The target was an HTH luxR-type domain-containing protein from Cytophagales.

Target sequence: MKTLDYSSLMDHKIRRIIRQEEFRLSHIKHFQKLTPREKEIIELVIEGLSNKEIGEMLFISRCTVEQHRKNINRKLSIRNAMQLYSYALAFDLI

Starting minibinder sequence: MSFEEARRAFRAYVRAVRAQRLPREAKLLKVANFFNGLFLAARRGFRRKRRRAARRGSAEELRRVLRERLRFVRRFAELYEEGRRAL

In silico complex, binder last:
């Protein structure tokens, strides 16, 4: 059966929205630990810039960008870009 | 629109739909469409409130708004489930 069940679609939509709100509430404390520079770096990472390009834009070394990204990952307790993207969407960095 | 206003409106609509000579699937569609309109309107109000709290920089205020929004969304979810079961 491939026919859309509209009632089921509404249930899925509601559950997705609840999960999004739960994510925001449970992760706000982590997000609030980020410095303004760290938020700036997240925005550039999400736009697809490499560590070298980020360094050039912010007038810091690639190694400094790498250290910032390690700190971001630690503060947010994340290990990959998908998790970073979830934070960016949840807290309006994109 | 307050949650109580939305609840009263939704319950009245469900009662009206329940009385119609329609298959259950058609009743579910009408109820889902009506609910979606109420839910969207409510969410827009909270989106504005969240953005205002974020701009003012108060961490505690933002957390309060987020808690309120989650509770509100959960109450809407329960209301929808109630309406579905009544059909």
């Amino acid at each position: 059966m491939k026919t859309l069940d509209y009632s089921s679609l509404m249930d899925h939509k509601i559950r997705r929205i609840i999960r999004q709100e739960e994510f925001r509430l449970s992760h706000i404390k982590h997000f609030q630990k980020l410095t303004p520079r760290e938020k700036e770096i997240i925005e550039l990472v999400i736009e697809g810039l490499s560590n070298k390009e980020i360094g050039e834009m912010l007038f810091i070394s690639r190694c400094t960008v790498e250290q910032h990204r390690k700190n971001i990952n630690r503060k947010l307790s994340i290990r990959n870009a998908m998790q970073l993207y979830s934070y960016a969407l949840a807290f309006d960095l994109i | 629109m307050s949650f109580e206003e939305a609840r009263r409106a939704f319950r009245a609509y469900v009662r009206a739909v329940r009385a119609q000579r329609l298959p259950r699937e058609a009743k579910l569609l009408k109820v889902a469409n009506f609910f979606n309109g109420l839910f969207l309107a409510a969410r827009r109000g909270f989106r504005r409130k969240r953005r205002r709290a974020a701009r003012r920089g108060s961490a505690e205020e933002l957390r309060r708004v987020l808690r309120e929004r989650l509770r509100f969304v959960r109450r809407f979810a329960e209301l929808y489930e109630e309406g579905r079961r009544a059909l």

All structures and outcomes described here were predicted by computation, and none was tested in an experiment.

## Design 1: Asn36Arg

With Asn36Arg in the binder's second helix, the modelled complex appeared less stable than that of the starting design. Neither version could be placed on the target with confidence, so there were no contacts to explain the difference. The starting design remained the current lead.

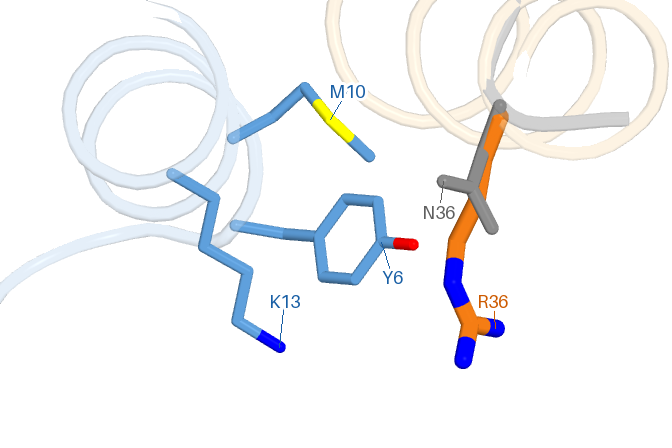
Asn36Arg is shown with the old side chain in gray, the new one in orange, and target residues Tyr6, Met10 and Lys13 in blue. Dashes in these pictures mark polar contacts in a single prediction; some don't hold up in repeat predictions, and the text doesn't count them.

## Design 2: Tyr80Trp

Tyr80Trp, in the binder's fourth helix, was predicted to improve binding. The binder now took up a definite position, with Trp80 lying against target Ser7, Met10 and Ile14 and hydrogen-bonding to target Asp11. Tryptophan combines a broad nonpolar face with a ring NH donor, which plausibly suited a hydrophobic patch bordered by an acid. This design became the current lead.

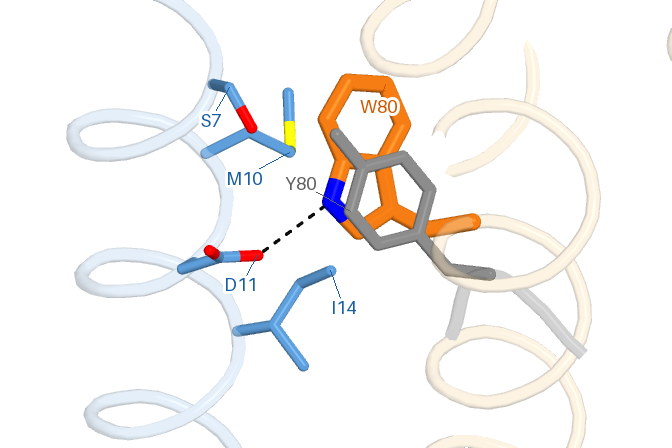
Tyr80Trp is shown with target Ser7, Met10, Asp11 and Ile14.

## Design 3: Arg84Tyr

Arg84Tyr, one turn further along the fourth helix, was likely a large setback for predicted binding. Arg84 had only grazed target Ser7, yet with tyrosine there the binder's placement became uncertain again. So faint a contact did not explain so large an effect. The swap was dropped.

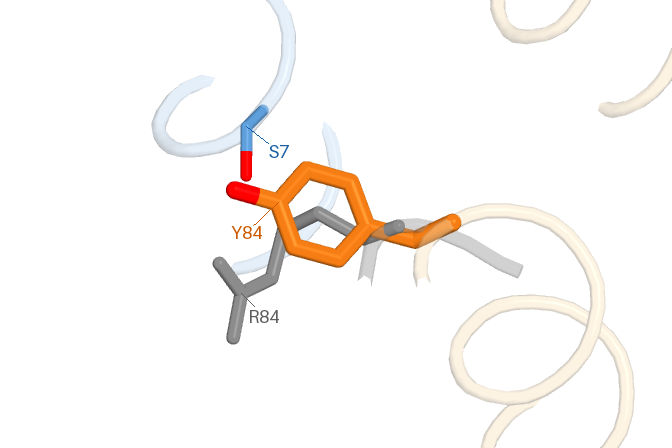
Arg84Tyr is shown with target Ser7.

## Design 4: Asn36Arg with Trp80 present

Asn36Arg, this time on the lead containing Trp80, was a large loss for computed binding. Asn36 had rested against target Met10 and hydrogen-bonded to target Lys13, whereas the arginine version had no reliable placement. A small neutral amide can accept a hydrogen bond from lysine, while a longer, positive side chain may have crowded and repelled it. Asn36 stayed.

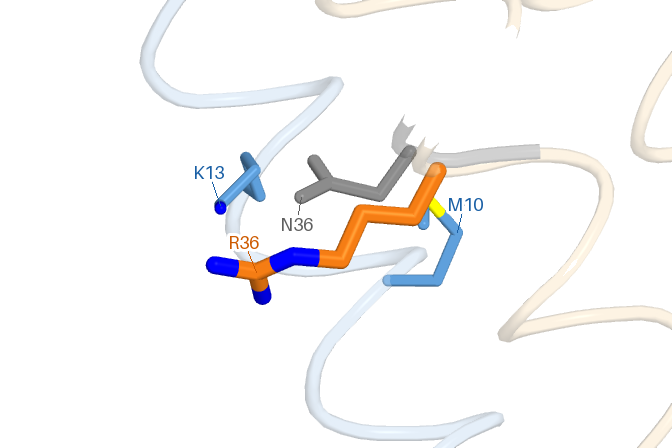
Asn36Arg is shown with target Met10 and Lys13.

## Design 5: Phe39Leu

Carrying Phe39Leu in the binder's second helix, the modelled complex appeared more stable than the current lead. Both side chains lay against target Ile17. Elsewhere, binder Arg51 gained a salt bridge to target Asp92, while binder Glu25, Phe35 and Asn36 lost their packing against target Thr3, Ile14 and Met10, respectively.

The smaller leucine may have let the binder settle differently while still covering Ile17, although these mixed changes gave no clear explanation. The swap was carried forward.

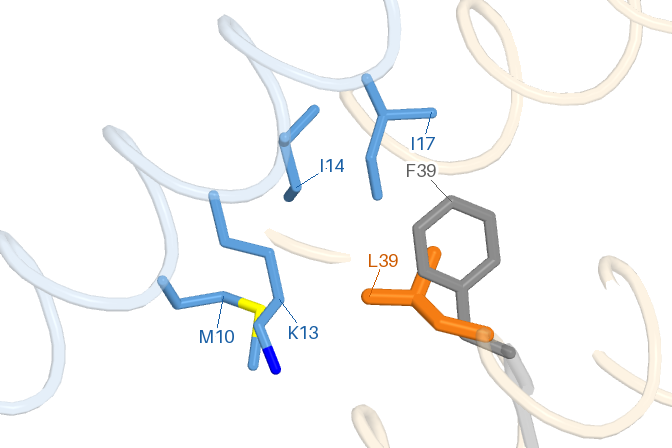
Phe39Leu is shown with target Met10, Lys13, Ile14 and Ile17.

## Design 6: Arg63Asn and Val73Gln

Arg63Asn and Val73Gln, both in the fourth helix, were together predicted to impair binding severely. Arg63 had lain along target Ile28 and Lys29 and hydrogen-bonded to Gln32, while Val73 had nestled against target Ile17 and Ile18. After the swaps, the binder had no well-defined position.

Asparagine may have lacked arginine's reach, and glutamine's polar amide may have suited the isoleucines poorly. Because the swaps came together, neither could be blamed alone, and both were discarded.

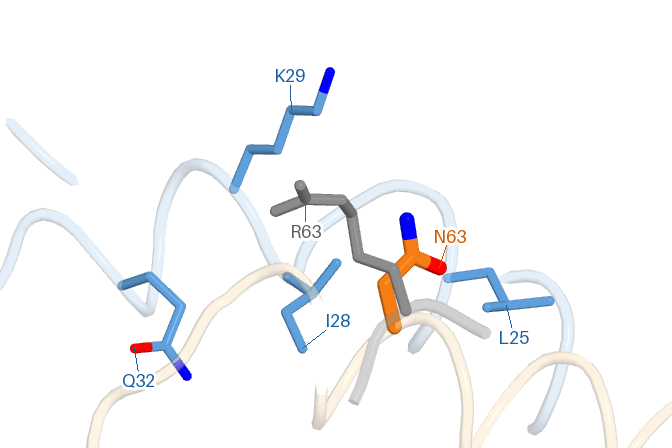
Arg63Asn is shown with target Leu25, Ile28, Lys29 and Gln32.

## Design 7: Ala54Gln

Ala54Gln, in the third helix, was likely a wash for predicted binding. Alanine had made no lasting contact, whereas glutamine reached the backbone of target Phe91 with a hydrogen bond. Meanwhile, binder Arg63 lost its packing against target Lys29. A new hydrogen bond often just replaces one made with water, which may be why this one bought nothing. The lead kept Ala54.

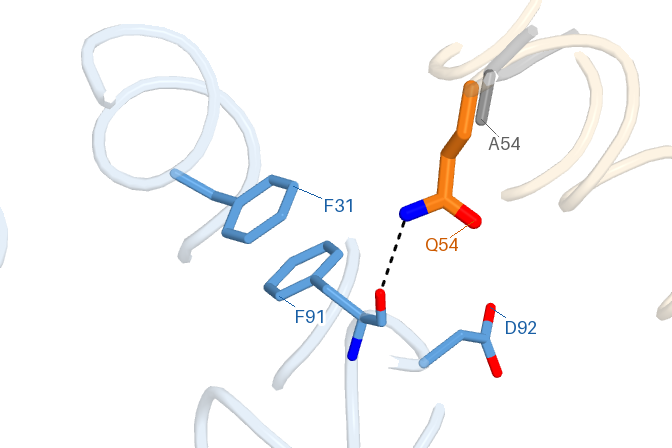
Ala54Gln is shown with target Phe31, Phe91 and Asp92.

## Design 8: Leu40Asp

Leu40Asp, in the second helix, was a loss for computed binding. Leucine had no consistent partner on the target, while aspartate formed a salt bridge with target Lys13. Binder Asn36 and Arg43 gained packing against target Met10 and Ile17, but binder Arg63 lost its packing with target Lys29, and binder Arg69 came near the similarly positive target Arg24.

Aspartate is a much poorer helix former than leucine, so a cost to the binder's own fold may have outweighed the salt bridge. The swap was not kept.

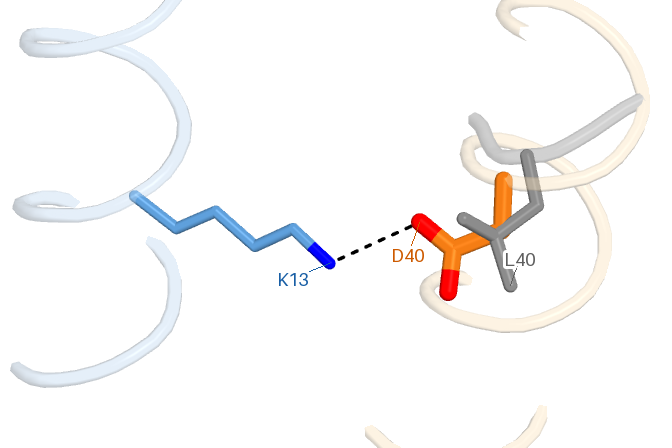
Leu40Asp is shown with target Lys13.

## Design 9: Leu29Phe and Leu62Glu

With Leu29Phe in the second helix and Leu62Glu in the fourth, the modelled complex appeared far more stable than the current lead. Phe29 kept leucine's contact with target Tyr6, and Glu62 stayed against target Ile28 while adding a hydrogen bond to Gln32. Binder Phe35 regained target Ile14, and binder Arg43 settled on target Ile17, though near the positive Arg24. Binder Arg50 left that same target arginine, and binder Arg51 lost its salt bridge to target Asp92.

An aromatic partner for Tyr6, the added hydrogen bond or the wider rearrangement could each have helped. Both swaps entered the current lead, with their separate contributions unknown.

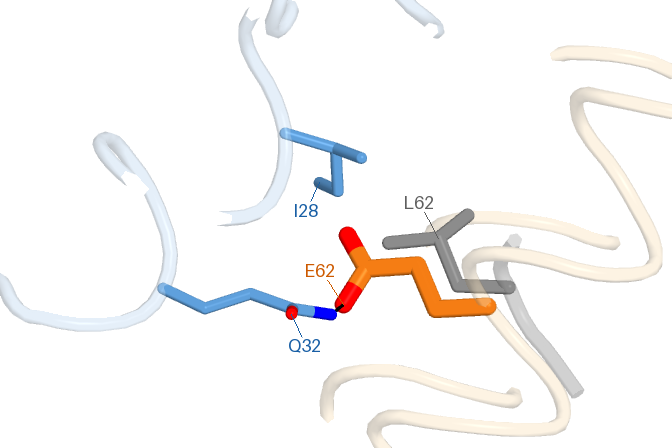
Leu62Glu is shown with target Ile28 and Gln32.

## Design 10: Phe29Trp

Phe29Trp probably made no difference to predicted binding. Both rings met target Tyr6 from the second helix. Binder Glu25 also came against Tyr6, while binder Leu28 lost target Ser7. Phenylalanine apparently already offered as much useful surface as this spot could take, and it stayed in the lead.

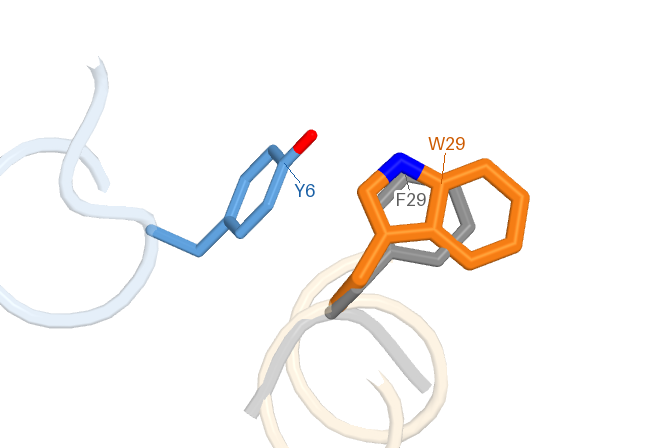
Phe29Trp is shown with target Tyr6.

## Design 11: Val73Leu and Trp80Glu

Val73Leu with Trp80Glu, both in the fourth helix, was likely a major setback for computed binding. Leu73 still touched target Ile17 but traded Ile18 for Glu21. Glu80 stayed against target Met10 and Ile14 but lacked the hydrogen bond to Asp11. Binder Leu28 and Arg47 also lost packing with target Ser7 and Asp92.

Putting a negative charge beside an aspartate and a hydrophobic patch was a plausible cause, though the bulkier Leu73 could have contributed too. Neither swap was retained.

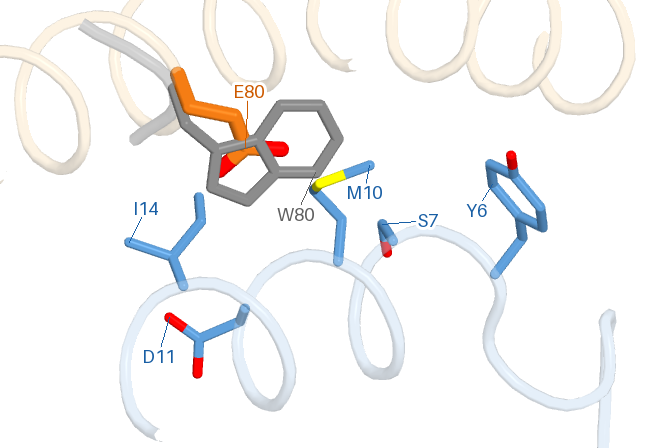
Trp80Glu is shown with target Tyr6, Ser7, Met10, Asp11 and Ile14.

## Design 12: Arg50Val

Arg50Val, in the third helix, was a large loss for predicted binding. Arg50 had gripped a target loop, lying against Phe91, hydrogen-bonding to its backbone and forming a salt bridge with Asp92. Valine made no persistent contact, and neighbouring binder Arg47 lost its own packing and salt bridge with Asp92. A short nonpolar side chain presumably had neither the reach nor the charge to hold this loop. Arg50 stayed.

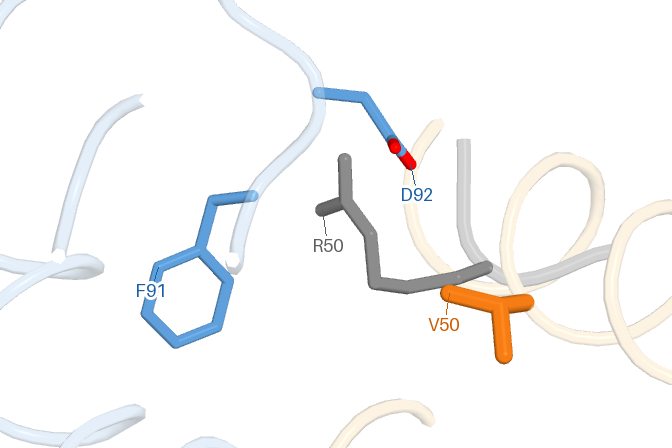
Arg50Val is shown with target Phe91 and Asp92.

## Design 13: Phe35Tyr and Arg74Tyr

Carrying Phe35Tyr in the second helix and Arg74Tyr in the fourth, the modelled complex appeared less stable than the current lead. Tyr35 preserved the contacts with target Met10 and Ile14. Tyr74 replaced a salt bridge to target Glu22 with a hydrogen bond and touched target Ile18.

Binder Ala32 and Asn36 gained packing with target Met10, and binder Arg43 hydrogen-bonded to target Gln20, but the losses included the bond from binder Trp80 to target Asp11. Either the missing charge pair or a hydroxyl in a hydrophobic patch might have been costly. Both swaps were dropped.

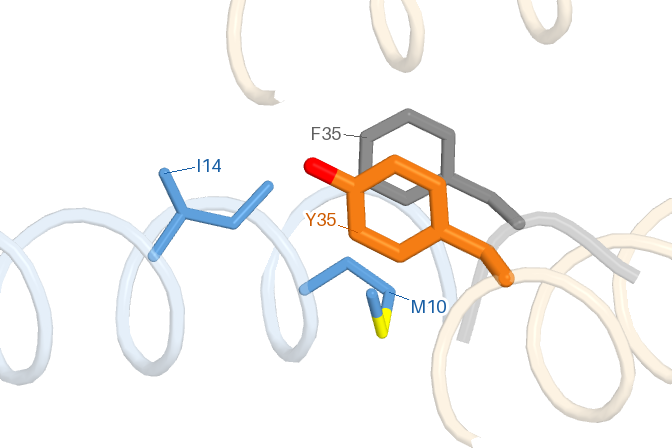
Phe35Tyr is shown with target Met10 and Ile14.

## Design 14: Arg47Ile

Arg47Ile, in the third helix, was predicted to impair binding greatly. Arg47 had lain against target Asp92, formed a salt bridge with it and hydrogen-bonded to the backbone of target Ile94. Isoleucine only brushed Asp92, and binder Arg43 and Arg50 lost packing with target Ile17 and Phe91. As at position 50, the loop seemed to need a long, positive hydrogen-bond donor. The lead was unchanged.

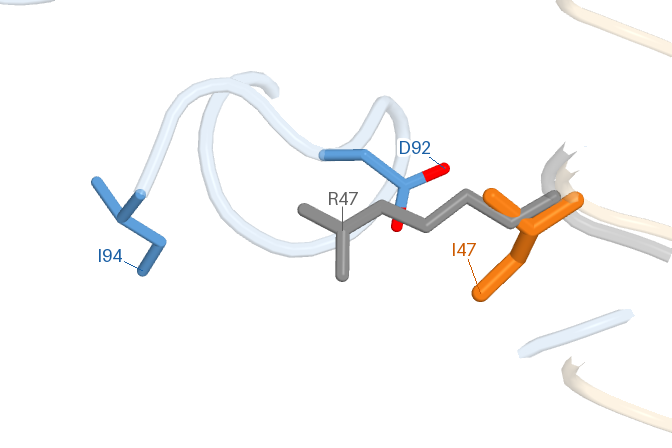
Arg47Ile is shown with target Asp92 and Ile94.

## Design 15: Glu25Leu

Glu25Leu, early in the second helix, was likely a wash for computed binding. Glutamate had sat near the similarly negative target Asp5, while leucine rested against target Thr3. Removing a repulsion might have been expected to help, but near the end of the target chain, flexibility and water may already have softened it. The lead kept Glu25.

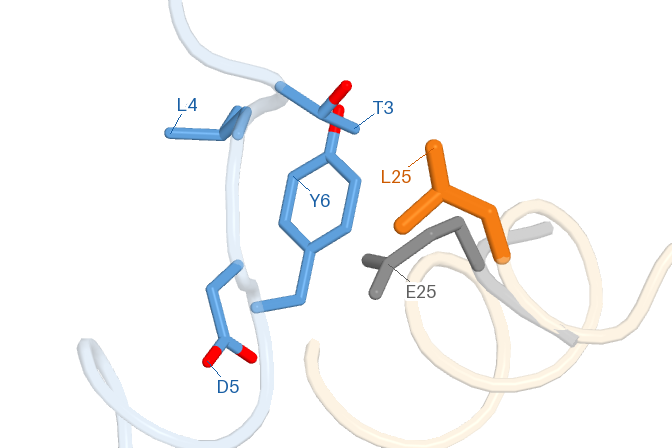
Glu25Leu is shown with target Thr3, Leu4, Asp5 and Tyr6.

## Design 16: Arg47Phe

Arg47Phe was a loss for predicted binding. From the third helix, the ring still lay against target Asp92, but it could not reproduce the salt bridge or the hydrogen bond to target Ile94. Binder Arg50 again lost its packing with target Phe91. The retained contact may explain why phenylalanine cost less than isoleucine had, yet bulk seemed no substitute for arginine's polar end. Arg47 stayed.

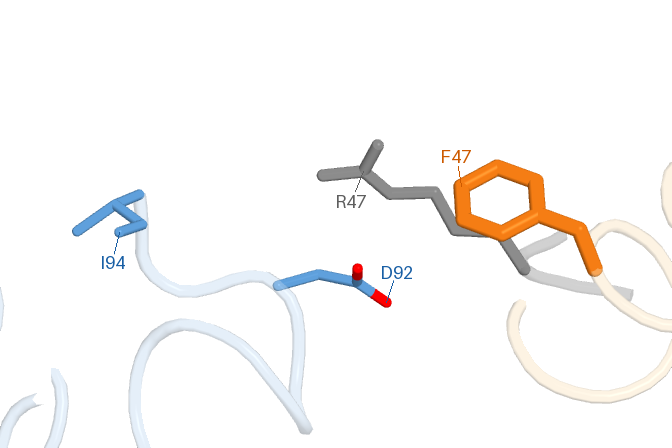
Arg47Phe is shown with target Asp92 and Ile94.

## Design 17: Ala32Leu

With Ala32Leu in the second helix, the modelled complex appeared less stable than the current lead. Alanine had scarcely reached target Tyr6 and Met10, and leucine made fuller contact with both. Binder Leu28 shifted from target Ser7 to Tyr6, and binder Arg84 hydrogen-bonded to Ser7, but binder Arg47 and Arg50 lost packing with target Asp92 and Phe91. Added bulk in one place may have tilted the binder away from the loop in another. The swap was discarded.

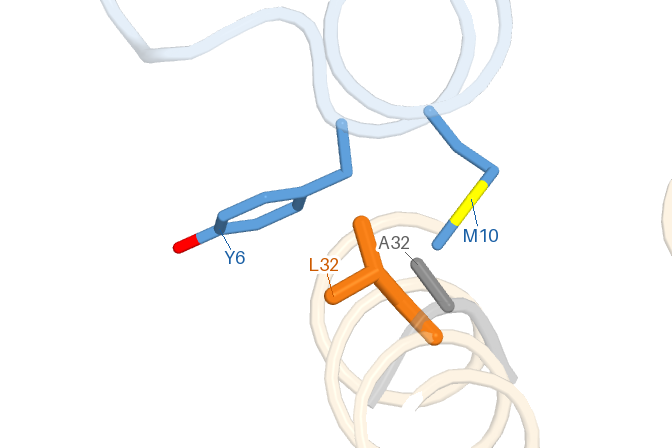
Ala32Leu is shown with target Tyr6 and Met10.

## Design 18: Phe29Arg and Arg43Ile

Phe29Arg and Arg43Ile, both in the second helix, were together predicted to impair binding. Arg29 still met target Tyr6, and Ile43 kept target Ile17 without placing a positive charge near target Arg24. Binder Arg69 gained packing with Arg24, but binder Arg47 and Glu62 lost theirs with target Asp92 and Ile28. Those losses, or giving up the aromatic ring at position 29, may have outweighed the relieved repulsion. The swaps' effects could not be separated, and neither was kept.

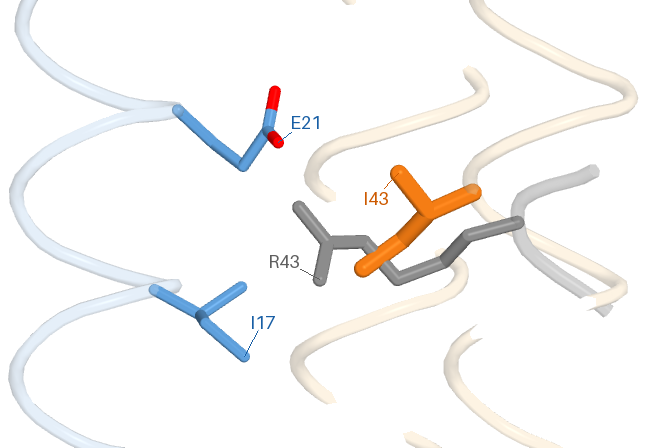
Arg43Ile is shown with target Ile17 and Glu21.

## Design 19: Trp80Lys

Trp80Lys, in the fourth helix, was likely a setback for predicted binding. Lysine still touched target Met10 and Ile14, formed a salt bridge with Asp11 in place of tryptophan's hydrogen bond, and added hydrogen bonds to Ser7. Binder Ala32 and Asn36 gained packing nearby, while binder Leu28 and Arg84 lost theirs with target Ser7.

These largely favorable contacts did not explain the outcome. A thin, flexible chain probably covered the hydrophobic patch less well than a rigid ring system. Trp80 stayed.

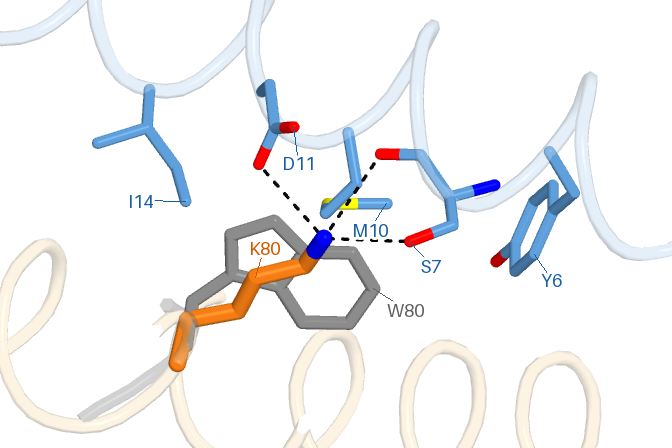
Trp80Lys is shown with target Tyr6, Ser7, Met10, Asp11 and Ile14.

## What the predictions favored

The overall best was design 9, which carried Leu29Phe, Phe39Leu, Leu62Glu and Tyr80Trp. It had a confidently modelled interface and was predicted to bind far better than the starting design.

Final binder sequence: MSFEEARRAFRAYVRAVRAQRLPREAKLFKVANFFNGLLLAARRGFRRKRRRAARRGSAEEERRVLRERLRFVRRFAELWEEGRRAL

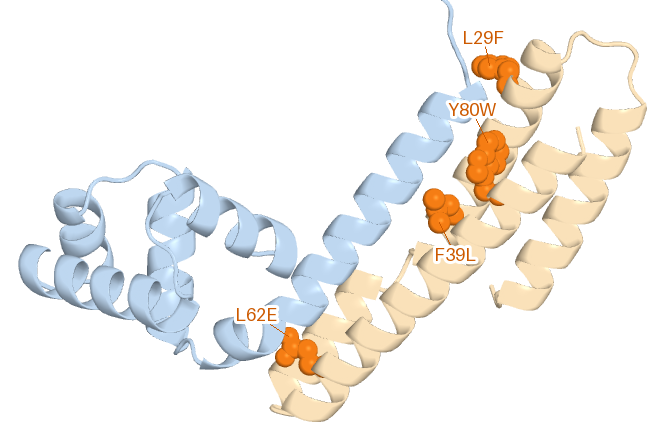
The whole final complex is shown with the target in pale blue, the binder in pale orange, and side chains that differ from the start as orange spheres.

The predictions favored nonpolar cover along the target's helical stripe of Tyr6, Met10, Ile14, Ile17 and Ile18, supplied by binder Phe29, Phe35, Leu39, Val73 and Trp80. Single swaps supported tryptophan at position 80, where it also bonded to target Asp11, and leucine over phenylalanine at 39. Position 29 accepted phenylalanine or tryptophan, while 32 did better as a small alanine than as leucine.

Around that stripe, they favored matched polar partners. Arginines at binder positions 47 and 50 held the target loop around Asp92, and neutral Asn36 suited target Lys13. Binder Glu62 and Arg63 met target Ile28 and Gln32, and binder Arg74 paired with target Glu22, although these positions were changed only in double swaps.

The predictions argued against hydrophobic replacements at binder positions 47 and 50, arginine at 36, aspartate at 40, a flexible charged residue at 80 and tyrosine at 84. Above all, they favored keeping the hydrophobic stripe covered and the acidic loop held at the same time, over adding an isolated hydrogen bond or salt bridge.